Nanobody design against an ATPase

The target is an ATPase from a Nitrospirota bacterium, possibly just one domain of it: MFIRLIAPESLHLGFASAGVECIPVETAQDAWPVIAESIAQPDLAILLIATTIAEPWRAELEQVQASRAFPLILEIPDLAHEPPRGADILSSLMTRFGLKV

The starting binder is a nanobody, numbered sequentially along its chain: QVQLQESGGGLVQAGGSLRLTCALSERISSLGAMGWFRQPPGKEREFVASLRTRDGSTHYTDSVKGRFTISRDNAENTLYLQMNSLKTEDTAVYYCAATYINRPRDPKFYLYWGQGTQVTVSS

Predicted complex (target, then binder):
């Protein structure tokens, strides 16, 4: 069971340090193949997607989320100017949703 | 983790018939759409037929209309493609695919794919 982030590389540092598998995608138009592959992964618990990457695909993501419990699909904000706090974001999500990772 | 497995491919003479079967590991009613795609030798994968699960509506590429029929059996969790009046140009690897997304004709929105079954139509 693992957690994946699809985001521009600039957002990866704090999440990668927390053990999140980070996939670099710089434009939203290039993201869908990576998103679709991720949703099909049997062991993915949480799929994190940068807001700027997720925006054009929200209708499709909502249809997936409505149809199955895993992966849990969450958007994260663009935090390029803040310290990377991926471990804190991840910890908050785990507590909020009762997940043991 | 929808798993798909195709069967029913083989060698058949032109004018003949085959029925492809796709067994699914999840209930068909939980999906948005299901479809059949094919990859002819040396060509890209192309759309053949799809079924929207909500209303049962079907869609076909022009070259197979009137010859191929997509159908489902919800109790057996199975998708079918009945192929009649087969032509040599129908020779391809056929793939079953499924998705939660209601875009039944667009392959990029299909999330789960089978491994494919070979159909060869001889003249």
């Amino acid at each position: 069971m693992f957690i994946r982030l699809i985001a521009p590389e600039s957002l990866h540092l704090g999440f990668a340090s927390a053990g999140v598998e980070c996939i670099p995608v710089e434009t939203a138009q290039d993201a869908w193949p990576v998103i679709a592959e991720s949703i099909a992964q049997p062991d993915l618990a949480i799929l994190l997607i940068a807001t700027t990457i997720a925006e054009p695909w929200r209708a499709e993501l909502e249809q997936v989320q409505a149809s199955r419990a895993f992966p849990l699909i969450l958007e994260i904000p663009d935090l390029a100017h803040e310290p990377p706090r991926g471990a804190d974001i991840l910890s908050s999500l785990m507590t909020r949703f009762g997940l043991k990772v | 983790q929808v798993q798909l497995q195709e069967s029913g491919g083989g060698l058949v003479q032109a004018g003949g018939s085959l029925r492809l079967t796709c067994a699914l590991s999840e209930r068909i009613s939980s999906l948005g759409a299901m479809g059949w795609f094919r990859q002819p030798p040396g060509k890209e994968r192309e759309f053949v037929a799809s079924l929207r699960t909500r209303d049962g509506s079907t869609h076909y590429t022009d070259s197979v209309k009137g010859r191929f029929t997509i159908s489902r059996d919800n109790a057996e969790n199975t998708l079918y493609l009945q192929m009649n009046s087969l032509k040599t140009e129908d020779t391809a690897v056929y793939y079953c695919a499924a998705t939660y997304i209601n875009r039944p004709r667009d392959p990029k929105f299909y999330l789960y794919w089978g491994q494919g079954t070979q159909v060869t139509v001889s003249s």

Every structure and effect here comes from computer prediction, with nothing measured in a lab.

1. Q: In the binder's CDR3 loop, Tyr100 rests against target Val64, Ser67 and Arg68, and Phe109 against target Trp32, Trp57 and Glu60. What happens with Tyr100 to Asp and Phe109 to Val? A: Predicted affinity decreases sharply, so the starting design stays. The binder shifts, and Asp100 gains a hydrogen bond to Ser67 and a salt bridge with Arg68, but Val109 only grazes Trp32. The lost aromatic packing probably outweighs the new polar contacts.

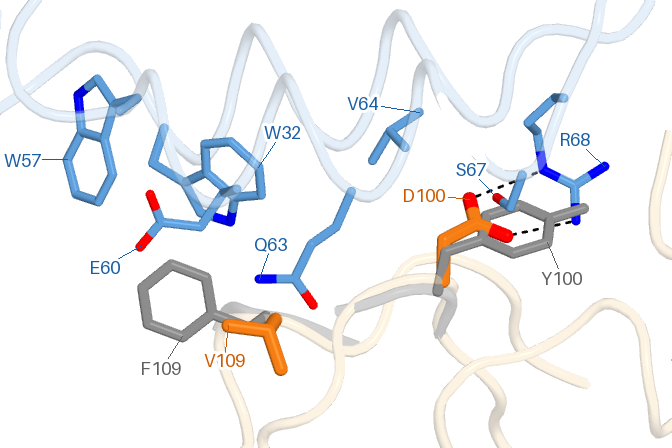
Tyr100 to Asp and Phe109 to Val near target Trp32, Trp57 and Arg68, with old side chains gray, new ones orange and target residues blue. In every panel, a dashed line is a polar contact in that particular model; the text follows the consensus of the predictions, so the two can differ.

2. Q: Binder Ser30, in CDR1, grazes target Ser67, while Tyr112, in CDR3, packs against target Ala40 and hydrogen-bonds to Arg68. How do Ser30 to Thr, Phe109 to Met and Tyr112 to Ser fare? A: The calculation strongly disfavors them and finds no reliable binding arrangement. Removing two aromatic rings may leave too little surface to anchor the loop.

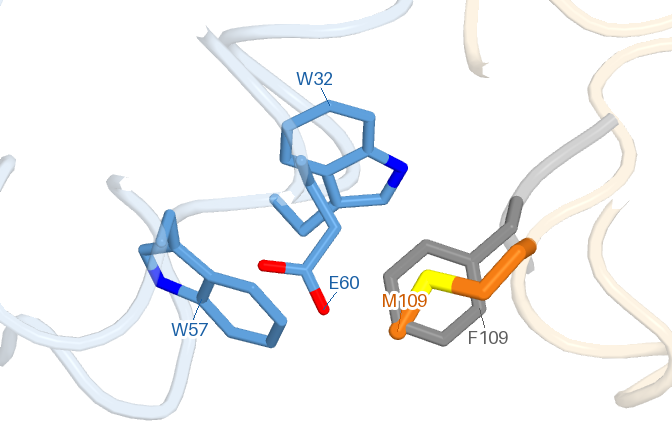
Phe109 to Met beside target Trp32, Trp57 and Glu60.

3. Q: Binder Leu111, in CDR3, touches target Ala36. What about Leu111 to Ile, with Ser30 to Thr and Phe109 to Leu? A: Predicted affinity decreases. Thr30 still grazes Ser67 and Ile111 reaches target Ile39 and Ala40, but Leu109 keeps only Trp32. Binder Ile101 and Lys108 also lose some packing. Leucine is hydrophobic, yet seems unable to span both tryptophans as the ring does.

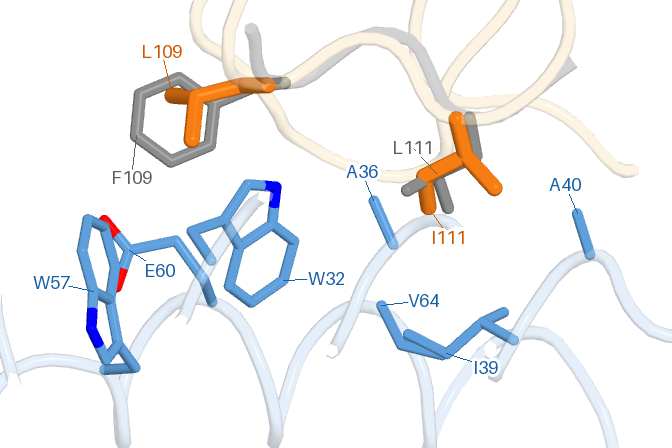
Leu111 to Ile and Phe109 to Leu near target Trp32, Ala36, Ile39, Ala40 and Trp57.

4. Q: Binder Tyr100 and Tyr112 both contact target Arg68, and Ser30 lies at the interface's edge. What follows from Ser30 to Lys, Tyr100 to Ile and Tyr112 to Thr? A: Predicted affinity decreases steeply, and the binder has no trustworthy placement. Shorter side chains may lose their hold on Arg68, and lysine adds a like charge nearby.

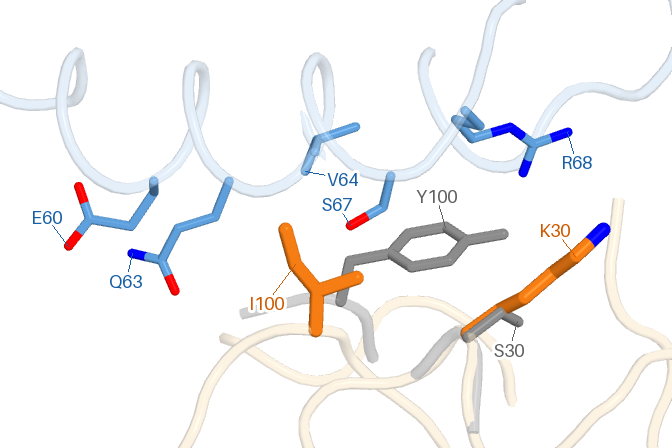
Tyr100 to Ile and Ser30 to Lys, overlaid on the earlier pose, near target Val64, Ser67 and Arg68.

5. Q: Binder Asn102, in CDR3, makes a backbone hydrogen bond with target Gln63. What do Asn102 to His and, beside target Ser67, Ser30 to Gln do? A: The pair is disfavored by the calculation. His102 keeps the bond and Gln30 makes no lasting contact. So small a difference in contacts hardly explains the result.

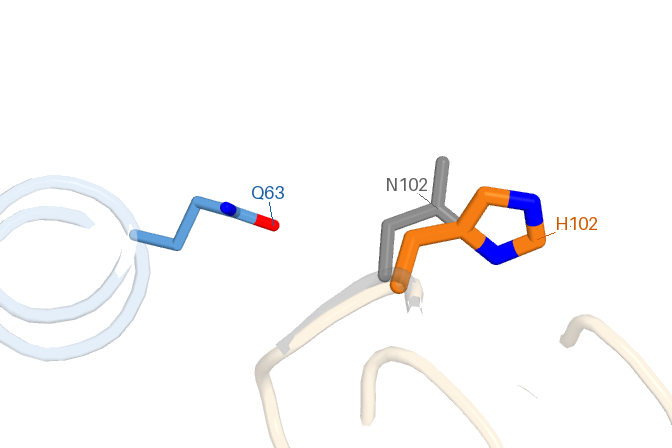
Asn102 to His beside target Gln63.

6. Q: Binder Thr53, in CDR2, has no steady contact, while Tyr100 lies on target Val64, Ser67 and Arg68. What comes of Thr53 to Val and Tyr100 to Phe? A: Predicted affinity increases, making this the best design so far. Val53 still makes no lasting contact, and Phe100 packs against Ser67 and Arg68. Binder Glu26, in CDR1, gains a salt bridge with Arg68, while Tyr112 loses its hydrogen bond there. The new charge pairing may help, though neither change is tested alone.

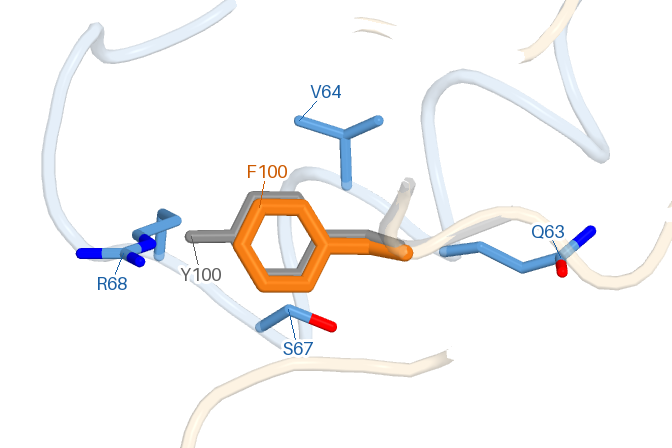
Tyr100 to Phe beside target Gln63, Val64, Ser67 and Arg68.

7. Q: Binder Arg103, in CDR3, forms a salt bridge with target Glu60, a residue Phe109 also touches, and Tyr112 rests on target Ala40. How do Arg103 to Ile, Phe109 to Ser and Tyr112 to Trp compare? A: They are heavily disfavored by the calculation, which cannot settle on a complex. Losing both the charge pair and the ring at 109 is a plausible cause.

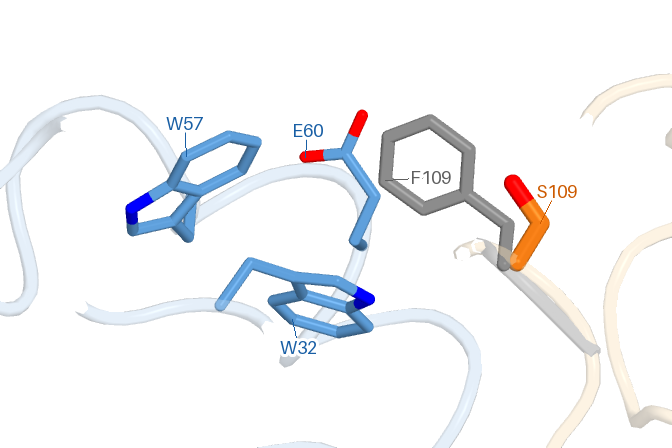
Phe109 to Ser, overlaid on the earlier pose, with target Trp32, Trp57 and Glu60.

8. Q: Binder Leu31, in CDR1, brushes target Arg68, and Leu111 touches target Ala36. What is the effect of Leu31 to Ile and Leu111 to Val? A: There is a large decrease in predicted affinity. Ile31 makes no steady contact, and Val111 meets target Ile39 and Ala40. Branching next to the backbone might disturb the loops, but the contacts alone do not account for the drop.

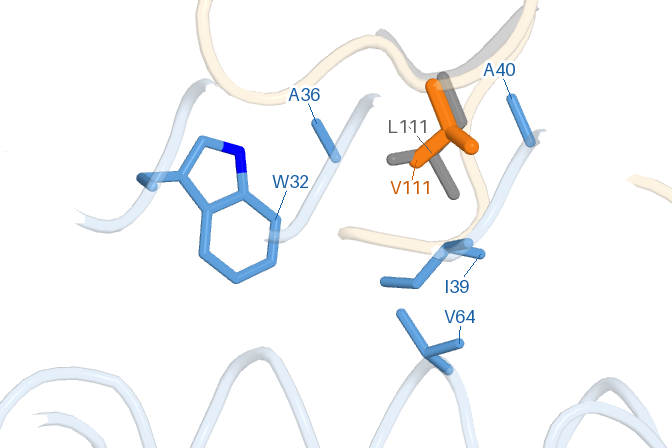
Leu111 to Val near target Ala36, Ile39 and Ala40.

9. Q: With binder Glu26 paired to target Arg68 and Tyr112 on target Ala40, what do Glu26 to Lys and Tyr112 to Phe bring? A: Predicted affinity decreases greatly, and no dependable pose emerges. Lysine probably repels the arginine that glutamate attracts, though the missing tyrosine hydroxyl may matter too.

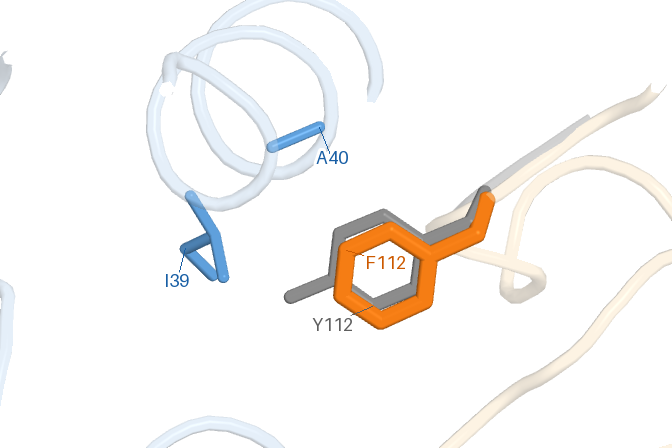
Tyr112 to Phe, overlaid on the earlier pose, beside target Ile39 and Ala40.

10. Q: Binder Ser30 and Leu31 both lightly touch target Arg68. Where do Ser30 to Asn and Leu31 to Phe lead? A: The calculation favors them, and both join the best design so far. Asn30 has no steady contact and Phe31 only brushes Arg68, so direct contacts do not explain the gain. The ring may instead support the binder's own loops.

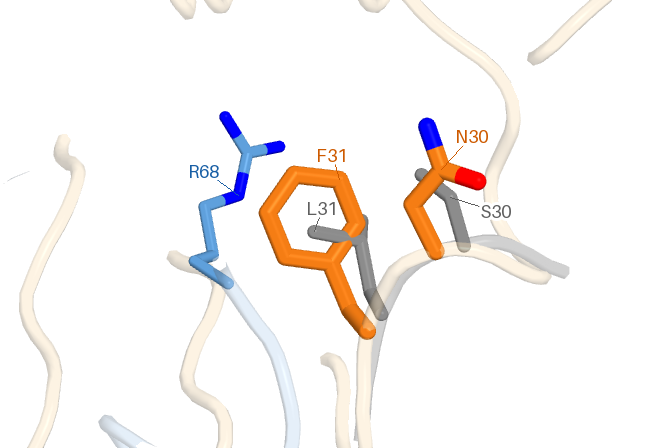
Leu31 to Phe and Ser30 to Asn near target Arg68.

11. Q: Binder Phe31 brushes target Arg68, Phe100 now covers target Val64, Ser67 and Arg68, and Phe109 meets the two tryptophans. What about Phe31 to Leu, Phe100 to Tyr and Phe109 to Tyr? A: Predicted affinity decreases sharply, leaving the binder's position uncertain. Leu31 and Tyr100 both give a defined complex in the starting design, so suspicion falls on Tyr109, whose hydroxyl may fit poorly there.

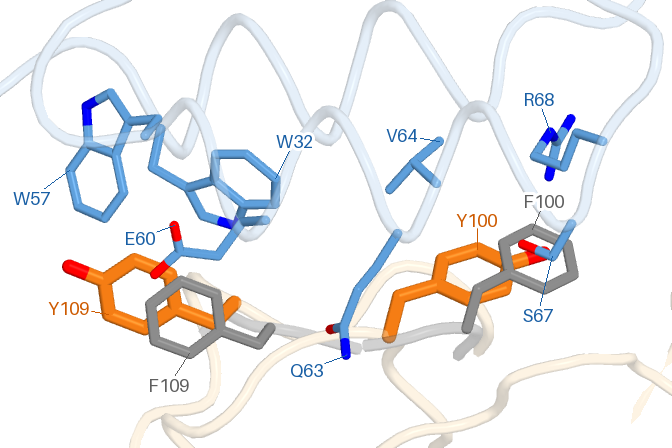
Phe100 to Tyr and Phe109 to Tyr near target Trp32, Trp57, Val64 and Arg68.

12. Q: Binder Asn30 has no steady contact, and Asn102 has its backbone bond with target Gln63. What happens with Asn30 to Ser and Asn102 to Asp? A: Predicted affinity is essentially unchanged, and neither change is kept. Ser30 makes no lasting contact and Asp102 preserves the bond. This hints that Phe31 matters more than Asn30 in trial 10.

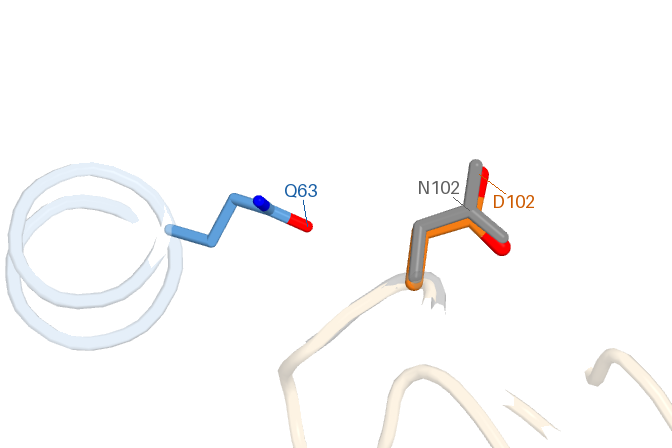
Asn102 to Asp beside target Gln63.

13. Q: Binder Phe31, Phe109 and Tyr112 lie by target Arg68, the tryptophans and Ala40, respectively. How do Phe31 to Leu, Phe109 to Leu and Tyr112 to Trp fare? A: The set is strongly disfavored by the calculation, with no credible complex. Leucine may again cover too little at 109, and tryptophan may be too bulky at 112.

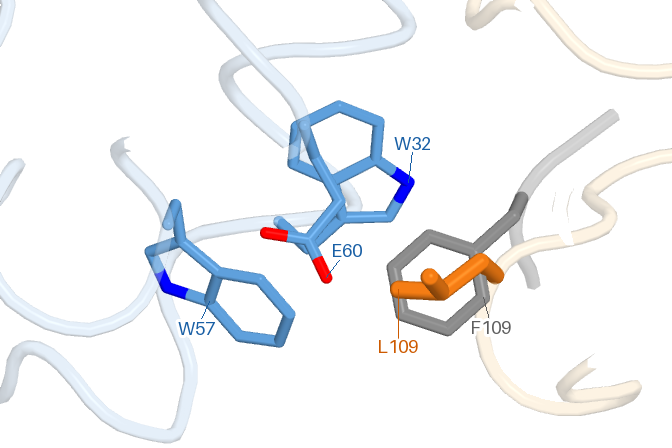
Phe109 to Leu beside target Trp32, Trp57 and Glu60.

14. Q: Binder Ile101, in CDR3, nestles against target Trp32, Glu60 and Val64, and Tyr112 against Ala40. What do Ile101 to Ser and Tyr112 to Arg do? A: Predicted affinity decreases steeply, and the binding arrangement becomes unreliable. Serine likely leaves a hydrophobic patch uncovered, while arginine brings positive charge near target Arg68.

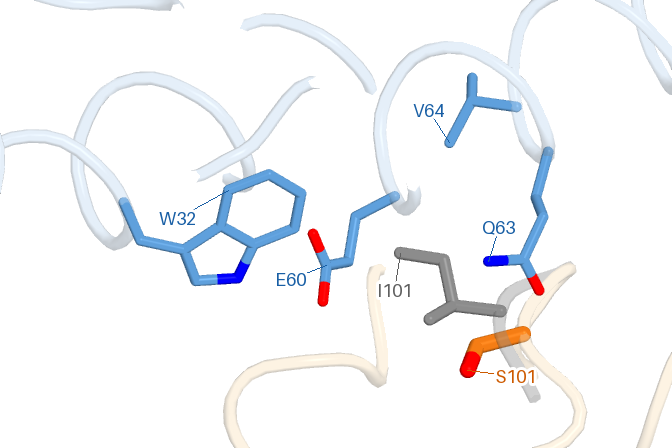
Ile101 to Ser, overlaid on the earlier pose, with target Trp32, Glu60, Gln63 and Val64.

15. Q: Binder Phe100 and Ile101 share target Val64, and Ile101 and Phe109 share target Trp32. What follows from Phe100 to Tyr, Ile101 to Phe and Phe109 to Tyr? A: The calculation disfavors them by a wide margin and cannot place the binder with confidence. Larger side chains at 101 and 109 may crowd each other around Trp32.

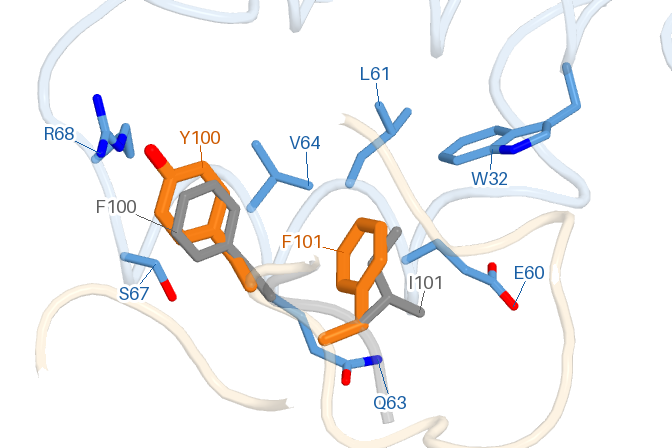
Ile101 to Phe and Phe100 to Tyr, overlaid on the earlier pose, near target Trp32, Val64 and Arg68.

16. Q: Binder Phe100 covers target Val64, Ser67 and Arg68, Asn102 bonds with target Gln63, and Leu111 touches target Ala36. What comes of Phe100 to Asp, Asn102 to Asp and Leu111 to Ile? A: Predicted affinity increases, and all three enter the best design so far. Asp100 keeps the packing and adds a salt bridge with Arg68, Asp102 keeps the backbone bond, and Ile111 meets target Ile39 and Ala40. Binder Tyr112 regains its hydrogen bond to Arg68 and Ile101 reaches Gln63, though Lys108 no longer packs against Trp32. Charge pairing probably contributes. Since Asp100 and Ile111 also appear in trials 1 and 3, those losses now point more toward replacing Phe109.

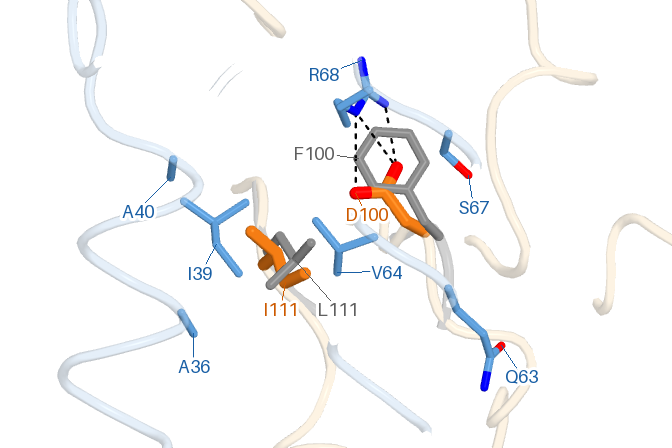
Phe100 to Asp and Leu111 to Ile near target Ala36, Ile39, Ala40 and Arg68.

17. Q: Binder Asn30 now grazes target Ser67 and Arg68, Ile101 contacts target Trp32, Glu60, Gln63 and Val64, and Ile111 contacts target Ile39 and Ala40. What about Asn30 to Asp, Ile101 to Asn and Ile111 to Phe? A: The decrease in predicted affinity is large. Asp30 has no steady contact, Asn101 packs only against Ser67, and Phe111 lies on Ala36 and Ile39. The Glu26 salt bridge disappears, as does binder Gln1's contact with target Pro42. Polar asparagine seems ill suited to isoleucine's site, and the new ring may displace the loop.

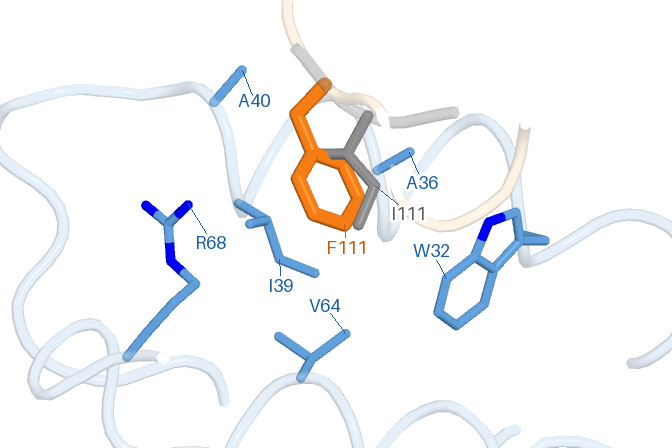
Ile111 to Phe near target Trp32, Ala36, Ile39 and Ala40.

18. Q: Binder Lys108, in CDR3, makes a backbone hydrogen bond with target Trp32 and leans on Trp57, while Ile101 and Phe109 both pack against Trp32. How do Ile101 to Leu, Lys108 to Arg and Phe109 to Trp compare? A: They are strongly disfavored by the calculation. Trp109 keeps the same partners, but Leu101 loses Val64, Arg108 loses Trp57, and Asp102 loses its bond with Gln63. Despite small gains elsewhere, exact shape appears to matter here.

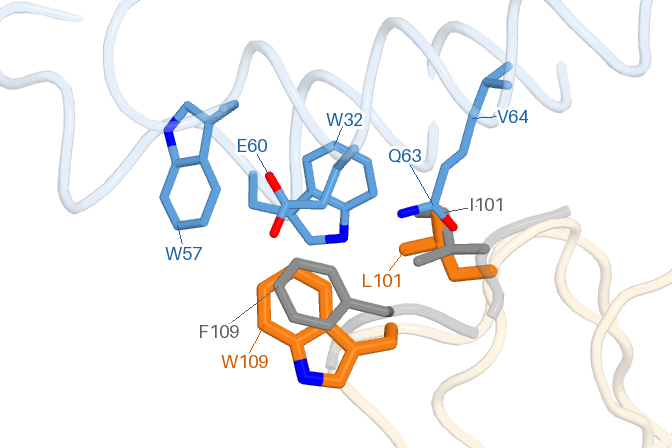
Ile101 to Leu and Phe109 to Trp near target Trp32, Trp57, Glu60 and Val64.

19. Q: Binder Glu26 and Asp100 each form a salt bridge with target Arg68. What is the effect of Glu26 to Gln and Asp100 to Tyr? A: Predicted affinity decreases, so neither is kept. Gln26 has no steady contact, while Tyr100 retains the packing and hydrogen-bonds to Arg68. A neutral hydrogen bond apparently cannot replace both charge pairs.

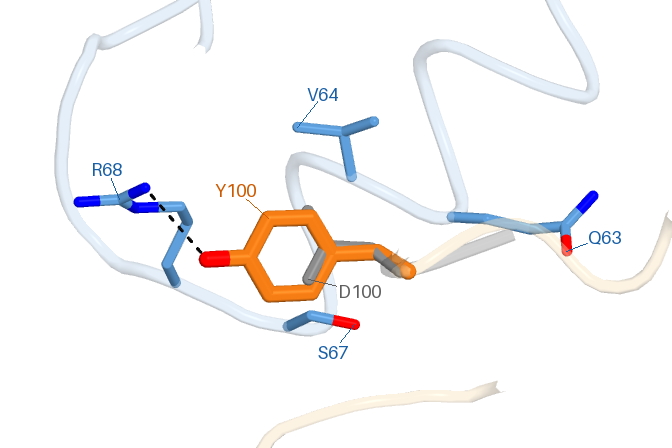
Asp100 to Tyr beside target Gln63, Val64, Ser67 and Arg68.

The overall best is the design from trial 16, with a confidently modelled interface and far higher predicted affinity than the start. It carries Ser30 to Asn, Leu31 to Phe, Thr53 to Val, Tyr100 to Asp, Asn102 to Asp and Leu111 to Ile: QVQLQESGGGLVQAGGSLRLTCALSERISNFGAMGWFRQPPGKEREFVASLRVRDGSTHYTDSVKGRFTISRDNAENTLYLQMNSLKTEDTAVYYCAATDIDRPRDPKFYIYWGQGTQVTVSS

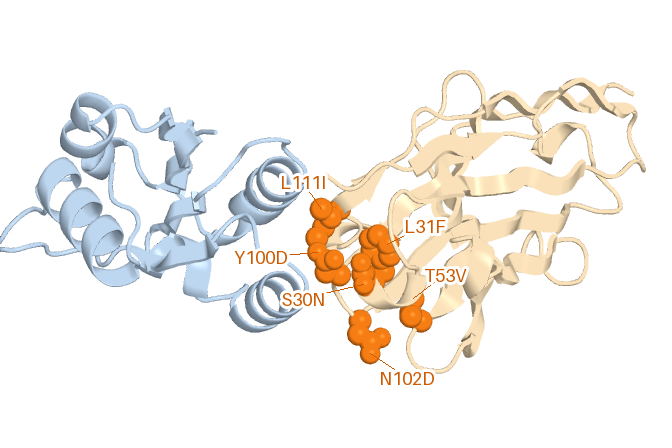
The final complex, with the target pale blue, the binder pale orange and side chains that differ from the start as orange spheres.

On this largely helical target surface, the predictions favor a closely fitted CDR3 supported by charge pairs. Binder Phe109 supplies a plain aromatic ring against target Trp32 and Trp57, Ile101 a branched hydrophobic side chain against Trp32 and Val64, and Ile111 another against Ile39 and Ala40. Target Arg68 is best met by acidic Glu26 and Asp100 together with Tyr112, whose ring packs and whose hydroxyl can hydrogen-bond. Binder Arg103 supplies positive charge for target Glu60, while Asp102 and Lys108 make backbone hydrogen bonds with Gln63 and Trp32. Phe31 and Val53 accompany predicted gains without a clear interface role.

The predictions argue against removing the acids around Arg68, adding positive charge near it, or replacing Ile101, Phe109 or Tyr112. Every variant that replaces one of those three is disfavored, even with a similar side chain, although each also carries other changes that may share the blame.